Client: My target is a bacterial polymerase nucleotidyl transferase domain-containing protein: MFMPDTLTILRELKQLLQTHFHDDIQDVVLFGSQAAGSARKDSDYDVLIILNKDNYDWKYREHICHLIYELEIEYDILIDMHIISTYELAHTLRGAQPIFINAIRQGIYA

The starting minibinder is: NPLTPREEEIILNTEEIIILIHAIVTAIKGFKEELAEAKAAGDKEEIERVLRDSIGPLKFLKQKLRETLEELEEAEAAQ

In silico complex, binder last:
Amino acid sequence: MFMPDTLTILRELKQLLQTHFHDDIQDVVLFGSQAAGSARKDSDYDVLIILNKDNYDWKYREHICHLIYELEIEYDILIDMHIISTYELAHTLRGAQPIFINAIRQGIYA
Amino acid sequence: NPLTPREEEIILNTEEIIILIHAIVTAIKGFKEELAEAKAAGDKEEIERVLRDSIGPLKFLKQKLRETLEELEEAEAAQ
Repeated sequence: MFMPDTLTILRELKQLLQTHFHDDIQDVVLFGSQAAGSARKDSDYDVLIILNKDNYDWKYREHICHLIYELEIEYDILIDMHIISTYELAHTLRGAQPIFINAIRQGIYA
Repeated sequence: NPLTPREEEIILNTEEIIILIHAIVTAIKGFKEELAEAKAAGDKEEIERVLRDSIGPLKFLKQKLRETLEELEEAEAAQ
């Protein structure tokens, strides 16, 4: 019929990730221009994935990235993926960076 | 030096990491132009190729380099 709306795509992404990573995936949050409604034509989708894990490595991130390619191709969109854990948010300097704080406060949750 | 079968270690300083990030940003811009041309042509195979083989891996590598640079800067600040 027509292109699904942004929230539908975001929920589909969360479902896809939870199918492969189960309870590790706590939240999927859209932020930036697409969430604010100010996006230009062909703007990237800024997506924050919040993990319920204490640690994870770059190979774990790579698996998530490969699943995101599938949605990018299916819906003809570009996703700028960002990953952070609840541990990092609570206990590290990285969790205090404005990009994560603003996404959490102002973003649209899947 | 013996190498692992699939990985090598290299040592990069902060200036080298910044140069690489800048080069990757430039490359991504070029591939976004190729992607737009492929979309205009309706060439689904080329769209998939550019995303999977070029833009995706470059974004991933850029993120890895940026986080490495931030870790180095944090370590210096903690001295």

Where do they meet?

Consultant: Two binder helices cover a target surface that includes helical Trp58, Tyr69 and Ile73, strand residues Leu78 and Asp80, and loop residues Asp44 and Asp76. All structures and outcomes here are computed, not measured. Each variant edits the binder and is compared with the baseline, the best design so far.

Client: Do proline in place of Lys64 and leucine in place of Glu67 damage the interface?

Consultant: Yes, binding likely suffers. Both original residues lie against target Trp58, and Glu67 pairs with target Arg61 and Arg94. No reliable pose emerges; proline may distort the second helix, and leucine cannot form salt bridges.

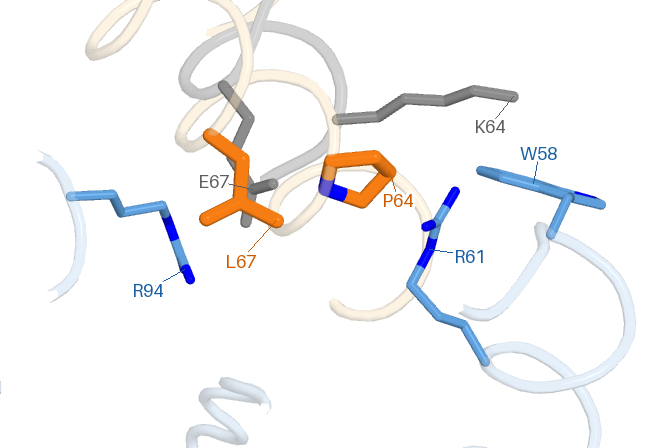
Binder Pro64 and Leu67 near target Trp58, Arg61 and Arg94, with old side chains gray, new ones orange and target residues blue. Each close-up shows one of several predicted models, with close polar atoms joined by dashes; the text counts only contacts that most of the models share.

Client: Is tyrosine in place of Lys59, with isoleucine in place of Glu67, an improvement?

Consultant: No, a predicted regression. Lys59 forms salt bridges with target Asp44 and Asp80, so two charged anchors disappear together, which may explain the uncertain docking.

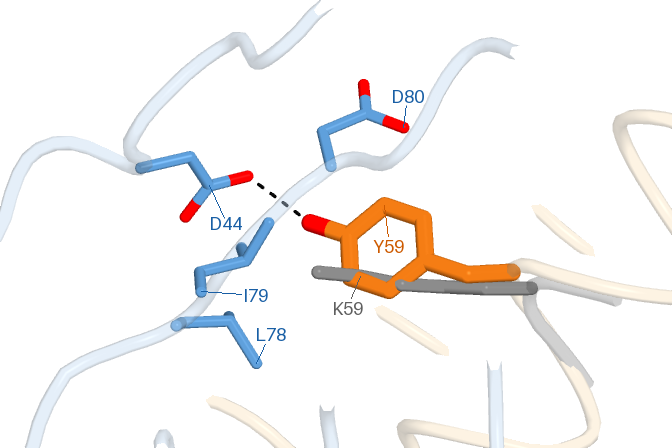
Tyrosine replacing binder Lys59, near target Asp44, Leu78, Ile79 and Asp80.

Client: How does leucine in place of Arg52, with phenylalanine in place of Lys59, rank?

Consultant: Below the baseline, as modelled. Arg52 normally rests on target Tyr69, and phenylalanine offers no charge to Lys59's aspartate partners. The binder's placement becomes doubtful.

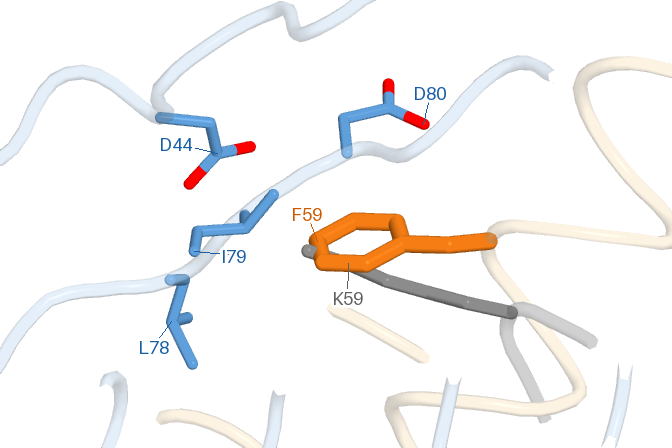
Phenylalanine replacing binder Lys59, near target Asp44, Leu78, Ile79 and Asp80.

Client: Which way does binding move with threonine in place of Leu35 and leucine in place of Lys59?

Consultant: Sharply downward in the prediction, with no dependable pose. Threonine is smaller and more polar than Leu35, which meets target Leu78 from the first helix. All three losing Lys59 replacements remove its charge, though each has a companion edit.

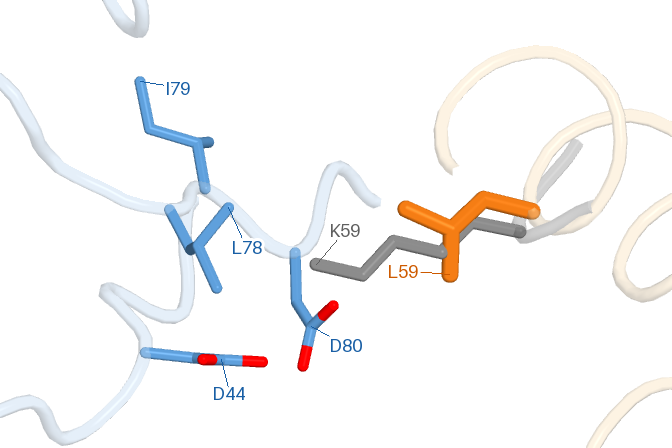
Leucine replacing binder Lys59, overlaid on the baseline pose near target Asp44, Leu78, Ile79 and Asp80.

Client: Does binding improve with isoleucine in place of Leu35 and histidine in place of Phe60?

Consultant: No, predicted binding declines steeply, and the docking is unresolved. Phe60 nestles among target Trp58, Arg61, Glu62 and Cys65. Polar histidine may fill that space poorly, or isoleucine's branching may fit target Leu78 badly.

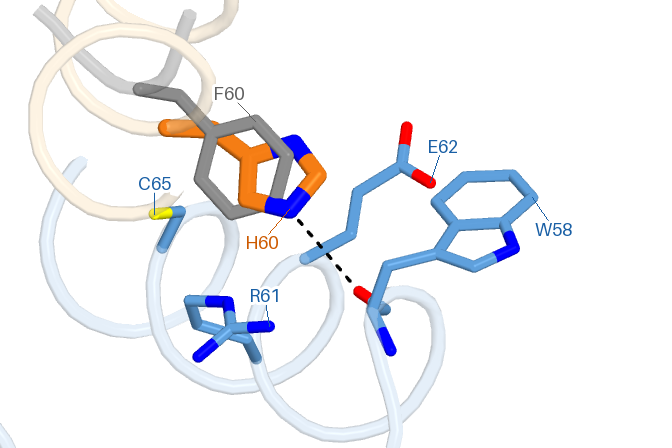
Histidine replacing binder Phe60, near target Trp58, Arg61, Glu62 and Cys65.

Client: Are arginine in place of Lys44 and aspartate in place of Glu74 harmful?

Consultant: No, likely beneficial, and this becomes the baseline. Arg44 grazes target Ile73 where lysine had no stable partner, while the shorter Asp74 loses steady contact with target Leu93. These contacts hardly explain the gain.

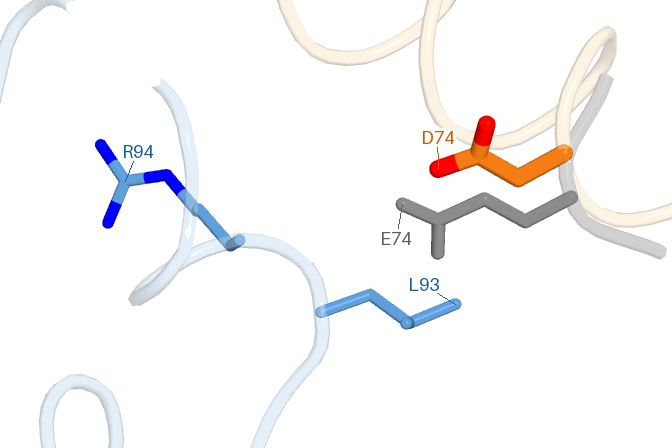
Aspartate replacing binder Glu74, near target Leu93 and Arg94.

Client: Do tyrosine in place of Lys32 and aspartate in place of Glu70 hurt the interface?

Consultant: Yes, binding likely suffers badly, and no convincing pose remains. Lys32 pairs with target Asp44 and lies along target Leu78, whereas Glu70 only brushes target Gln97. That makes the lysine edit the stronger suspect.

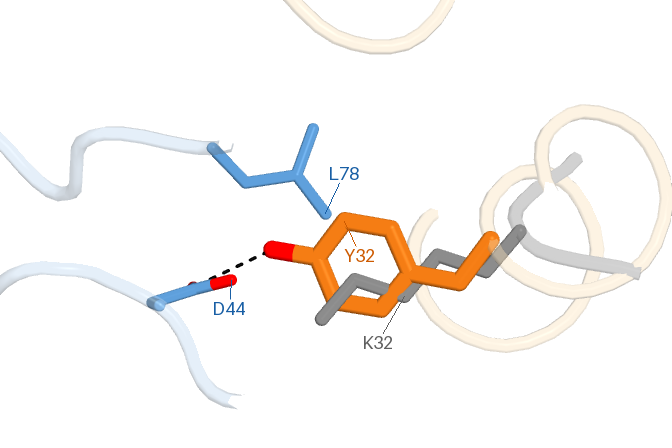
Tyrosine replacing binder Lys32, near target Asp44 and Leu78.

Client: Is aspartate in place of Lys32, alone, an improvement?

Consultant: No, a large predicted regression, again without a trustworthy pose. Aspartate probably repels target Asp44 and offers little to target Leu78. Position 32 seems to need a long, positive side chain.

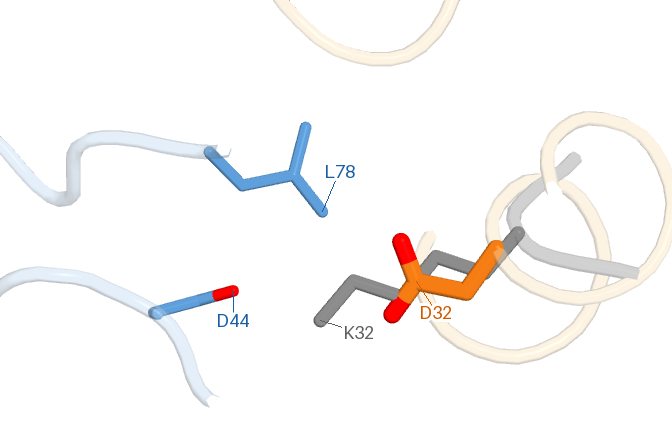
Aspartate replacing binder Lys32, near target Asp44 and Leu78.

Client: Where does methionine in place of Leu51, with aspartate in place of Lys64, rank?

Consultant: Below the baseline in the prediction. Met51 extends leucine's contact with target Ile73 to Glu72 and Leu78. Asp64 pairs with target Arg61, and binder Glu67 gains contact with target Arg94, but both leave target Trp58. Binder Lys59 also loses target Asp80. The losses apparently outweigh the additions.

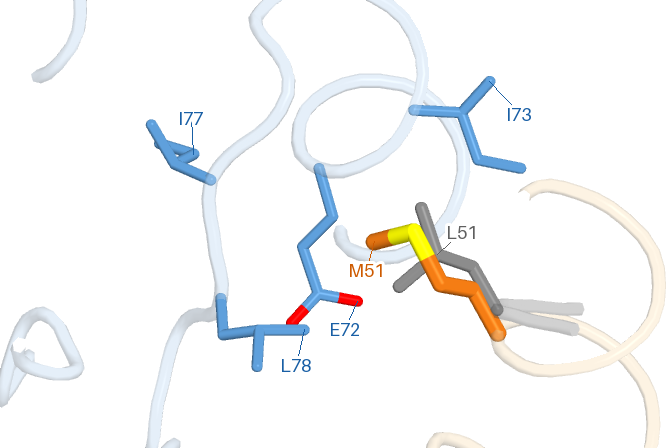
Methionine replacing binder Leu51, near target Glu72, Ile73, Ile77 and Leu78.

Client: Which direction does binding take with isoleucine in place of Lys39 and lysine in place of Pro57?

Consultant: Far downward, as computed, with the pose in doubt. Isoleucine cannot keep Lys39's salt bridge to target Asp76. Pro57 only skims target Tyr69 but may shape the second helix, so either edit could be responsible.

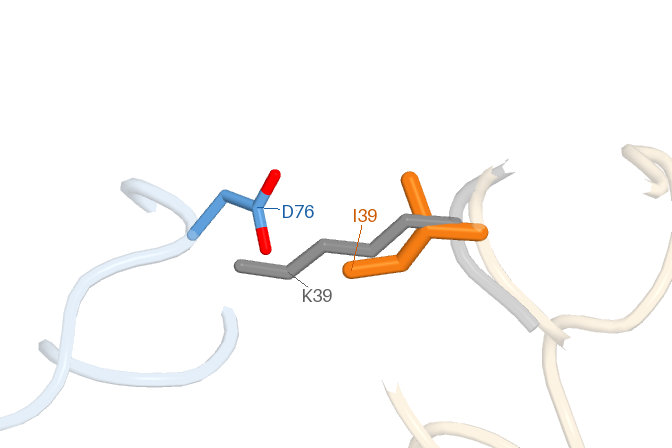
Isoleucine replacing binder Lys39, overlaid on the baseline pose near target Asp76.

Client: Does aspartate in place of Glu48 improve binding?

Consultant: No, predicted binding declines. Glu48 leans on target Ile73, which aspartate scarcely reaches. The charge is unchanged, so length probably matters.

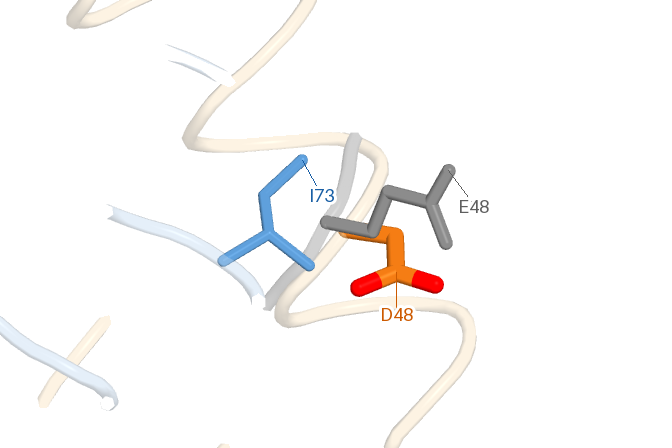
Aspartate replacing binder Glu48, near target Ile73.

Client: Is tryptophan in place of Lys39 harmful?

Consultant: No, likely very beneficial, and it joins the baseline. Lysine's salt bridge goes, but the broad ring covers target Asp76 and Ile77. Binder Arg44 now pairs with Asp76 and hydrogen-bonds to target Ile73's backbone, while binder Arg52 also reaches Ile73. The loop seemingly gains packing while keeping a positive partner.

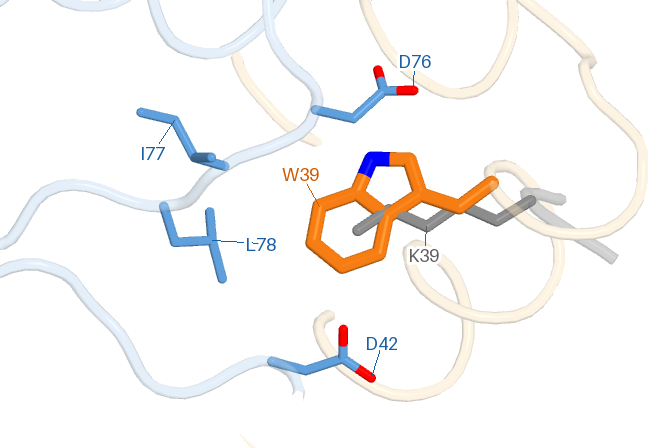
Tryptophan replacing binder Lys39, near target Asp42, Asp76, Ile77 and Leu78.

Client: Do valine in place of Leu51 and methionine in place of Arg52 damage the interface?

Consultant: Yes, binding likely suffers greatly, and the binder finds no settled position. The original pair covers target Tyr69, Glu72 and Ile73. Valine may be too short, and methionine removes a positive charge from beside an acidic helix.

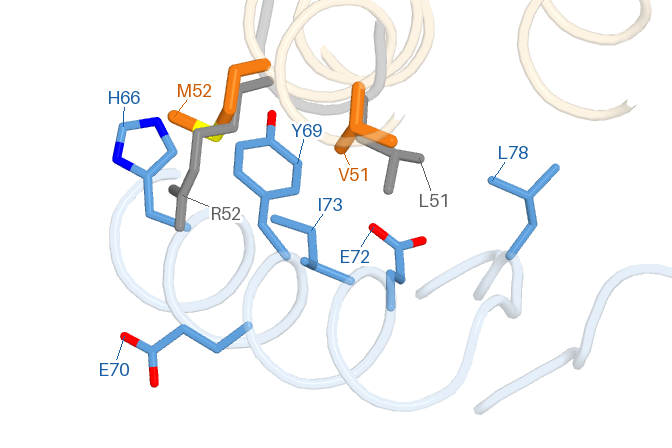
Binder Val51 and Met52, overlaid on the baseline pose near target His66, Tyr69, Glu70, Glu72, Ile73 and Leu78.

Client: Is arginine in place of Lys62, with glutamine in place of Glu70, an improvement?

Consultant: Yes, a predicted improvement, and both are kept. Arg62 forms a salt bridge with target Asp80, where lysine had no lasting contact. That plausibly outweighs two lost hydrogen bonds, from binder position 70 to target Gln97 and from binder Gln63 to target Met81's backbone, though neither edit is tested alone.

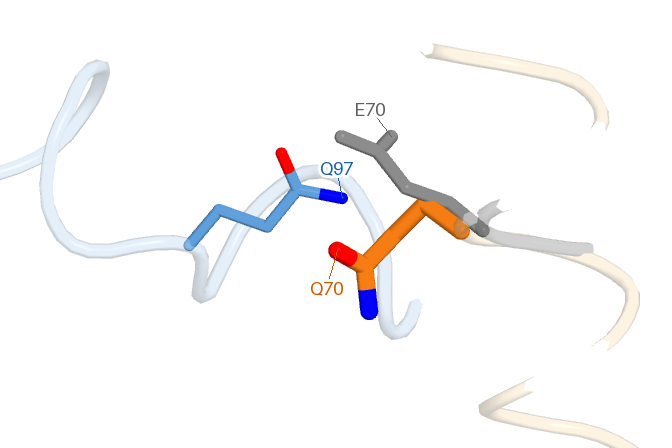
Glutamine replacing binder Glu70, near target Gln97.

Client: How does isoleucine in place of Leu51, with glutamate in place of Asp74, rank?

Consultant: About level in the prediction, so the baseline stays. Ile51 adds target Tyr69 and Leu78, while Glu74 remains peripheral. Among other shifts, binder Lys59 trades target Asp44 for Glu72, and binder Arg52 leaves Tyr69. Gains and losses seem to cancel.

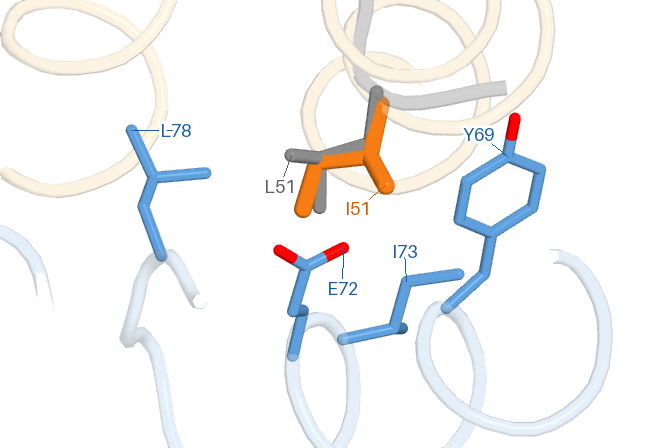
Isoleucine replacing binder Leu51, near target Tyr69, Glu72, Ile73 and Leu78.

Client: Which way do methionine in place of Glu48 and leucine in place of Asp74 move binding?

Consultant: Downward, as modelled. Met48 still meets target Ile73, and Leu74 only grazes target Leu93 and Gln97. Binder Trp39 loses target Ile77, which may account for the decline.

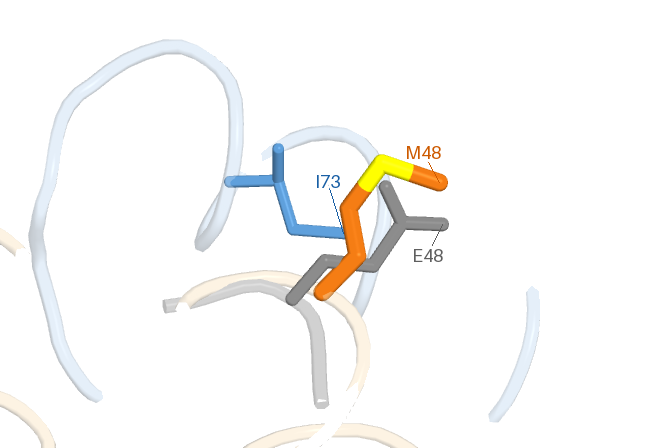
Methionine replacing binder Glu48, near target Ile73.

Client: Does asparagine in place of Gln63 improve binding?

Consultant: No, predicted binding is on a par, so Gln63 stays. The shorter amide exchanges contact with target Trp58 for a hydrogen bond to target Met81's backbone, apparently an even trade.

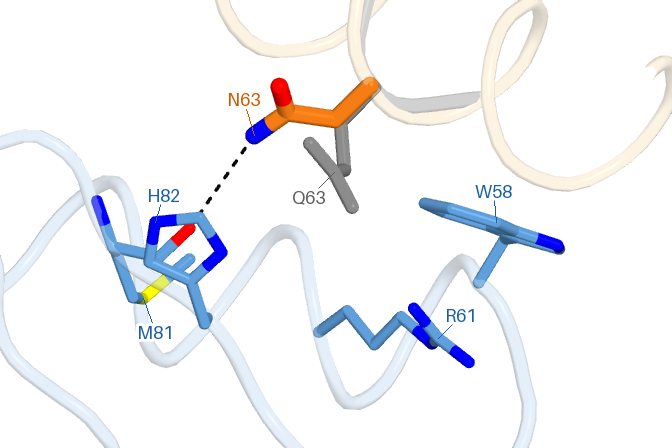
Asparagine replacing binder Gln63, near target Trp58, Arg61, Met81 and His82.

Client: Which design is best overall?

Consultant: The one carrying Trp39, Arg44, Arg62, Gln70 and Asp74, predicted to bind far better than the start, with a confidently modelled interface: NPLTPREEEIILNTEEIIILIHAIVTAIKGFKEELAEAWAAGDREEIERVLRDSIGPLKFLRQKLRETLQELEDAEAAQ

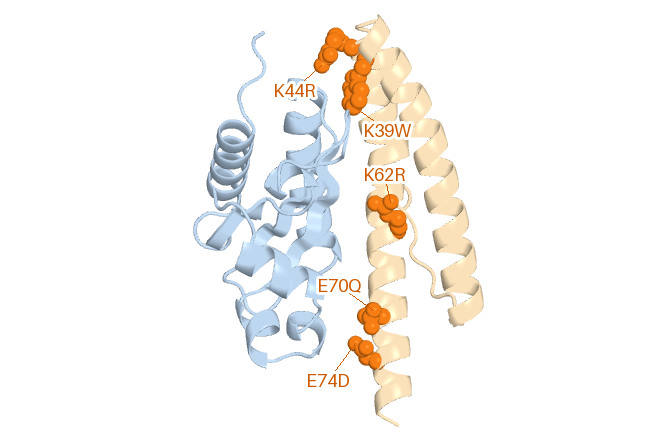
The final complex, with the target pale blue, the binder pale orange and side chains that differ from the start as orange spheres.

Client: What does this target want from a binder?

Consultant: The predictions favor positive side chains facing its aspartates: binder Lys32 and Lys59 at target Asp44, Lys59 and Arg62 at Asp80, and Arg44 at Asp76. Binder Glu67 supplies the opposite charge for target Arg61 and Arg94.

They also favor close packing: binder Trp39 over target Asp76 and Ile77, Leu35 on Leu78, Phe60 and Lys64 at Trp58, and Glu48, Arg52 and leucine or isoleucine at 51 around Ile73. Binder position 63 accepts either amide, while 70 and 74 touch the target only lightly.

Avoid a negative charge at binder position 32 and a shorter acid at 48. On the weaker evidence of paired edits, also avoid uncharged residues at 59 or 67, proline or aspartate at 64, and replacing Leu35, Arg52 or Phe60.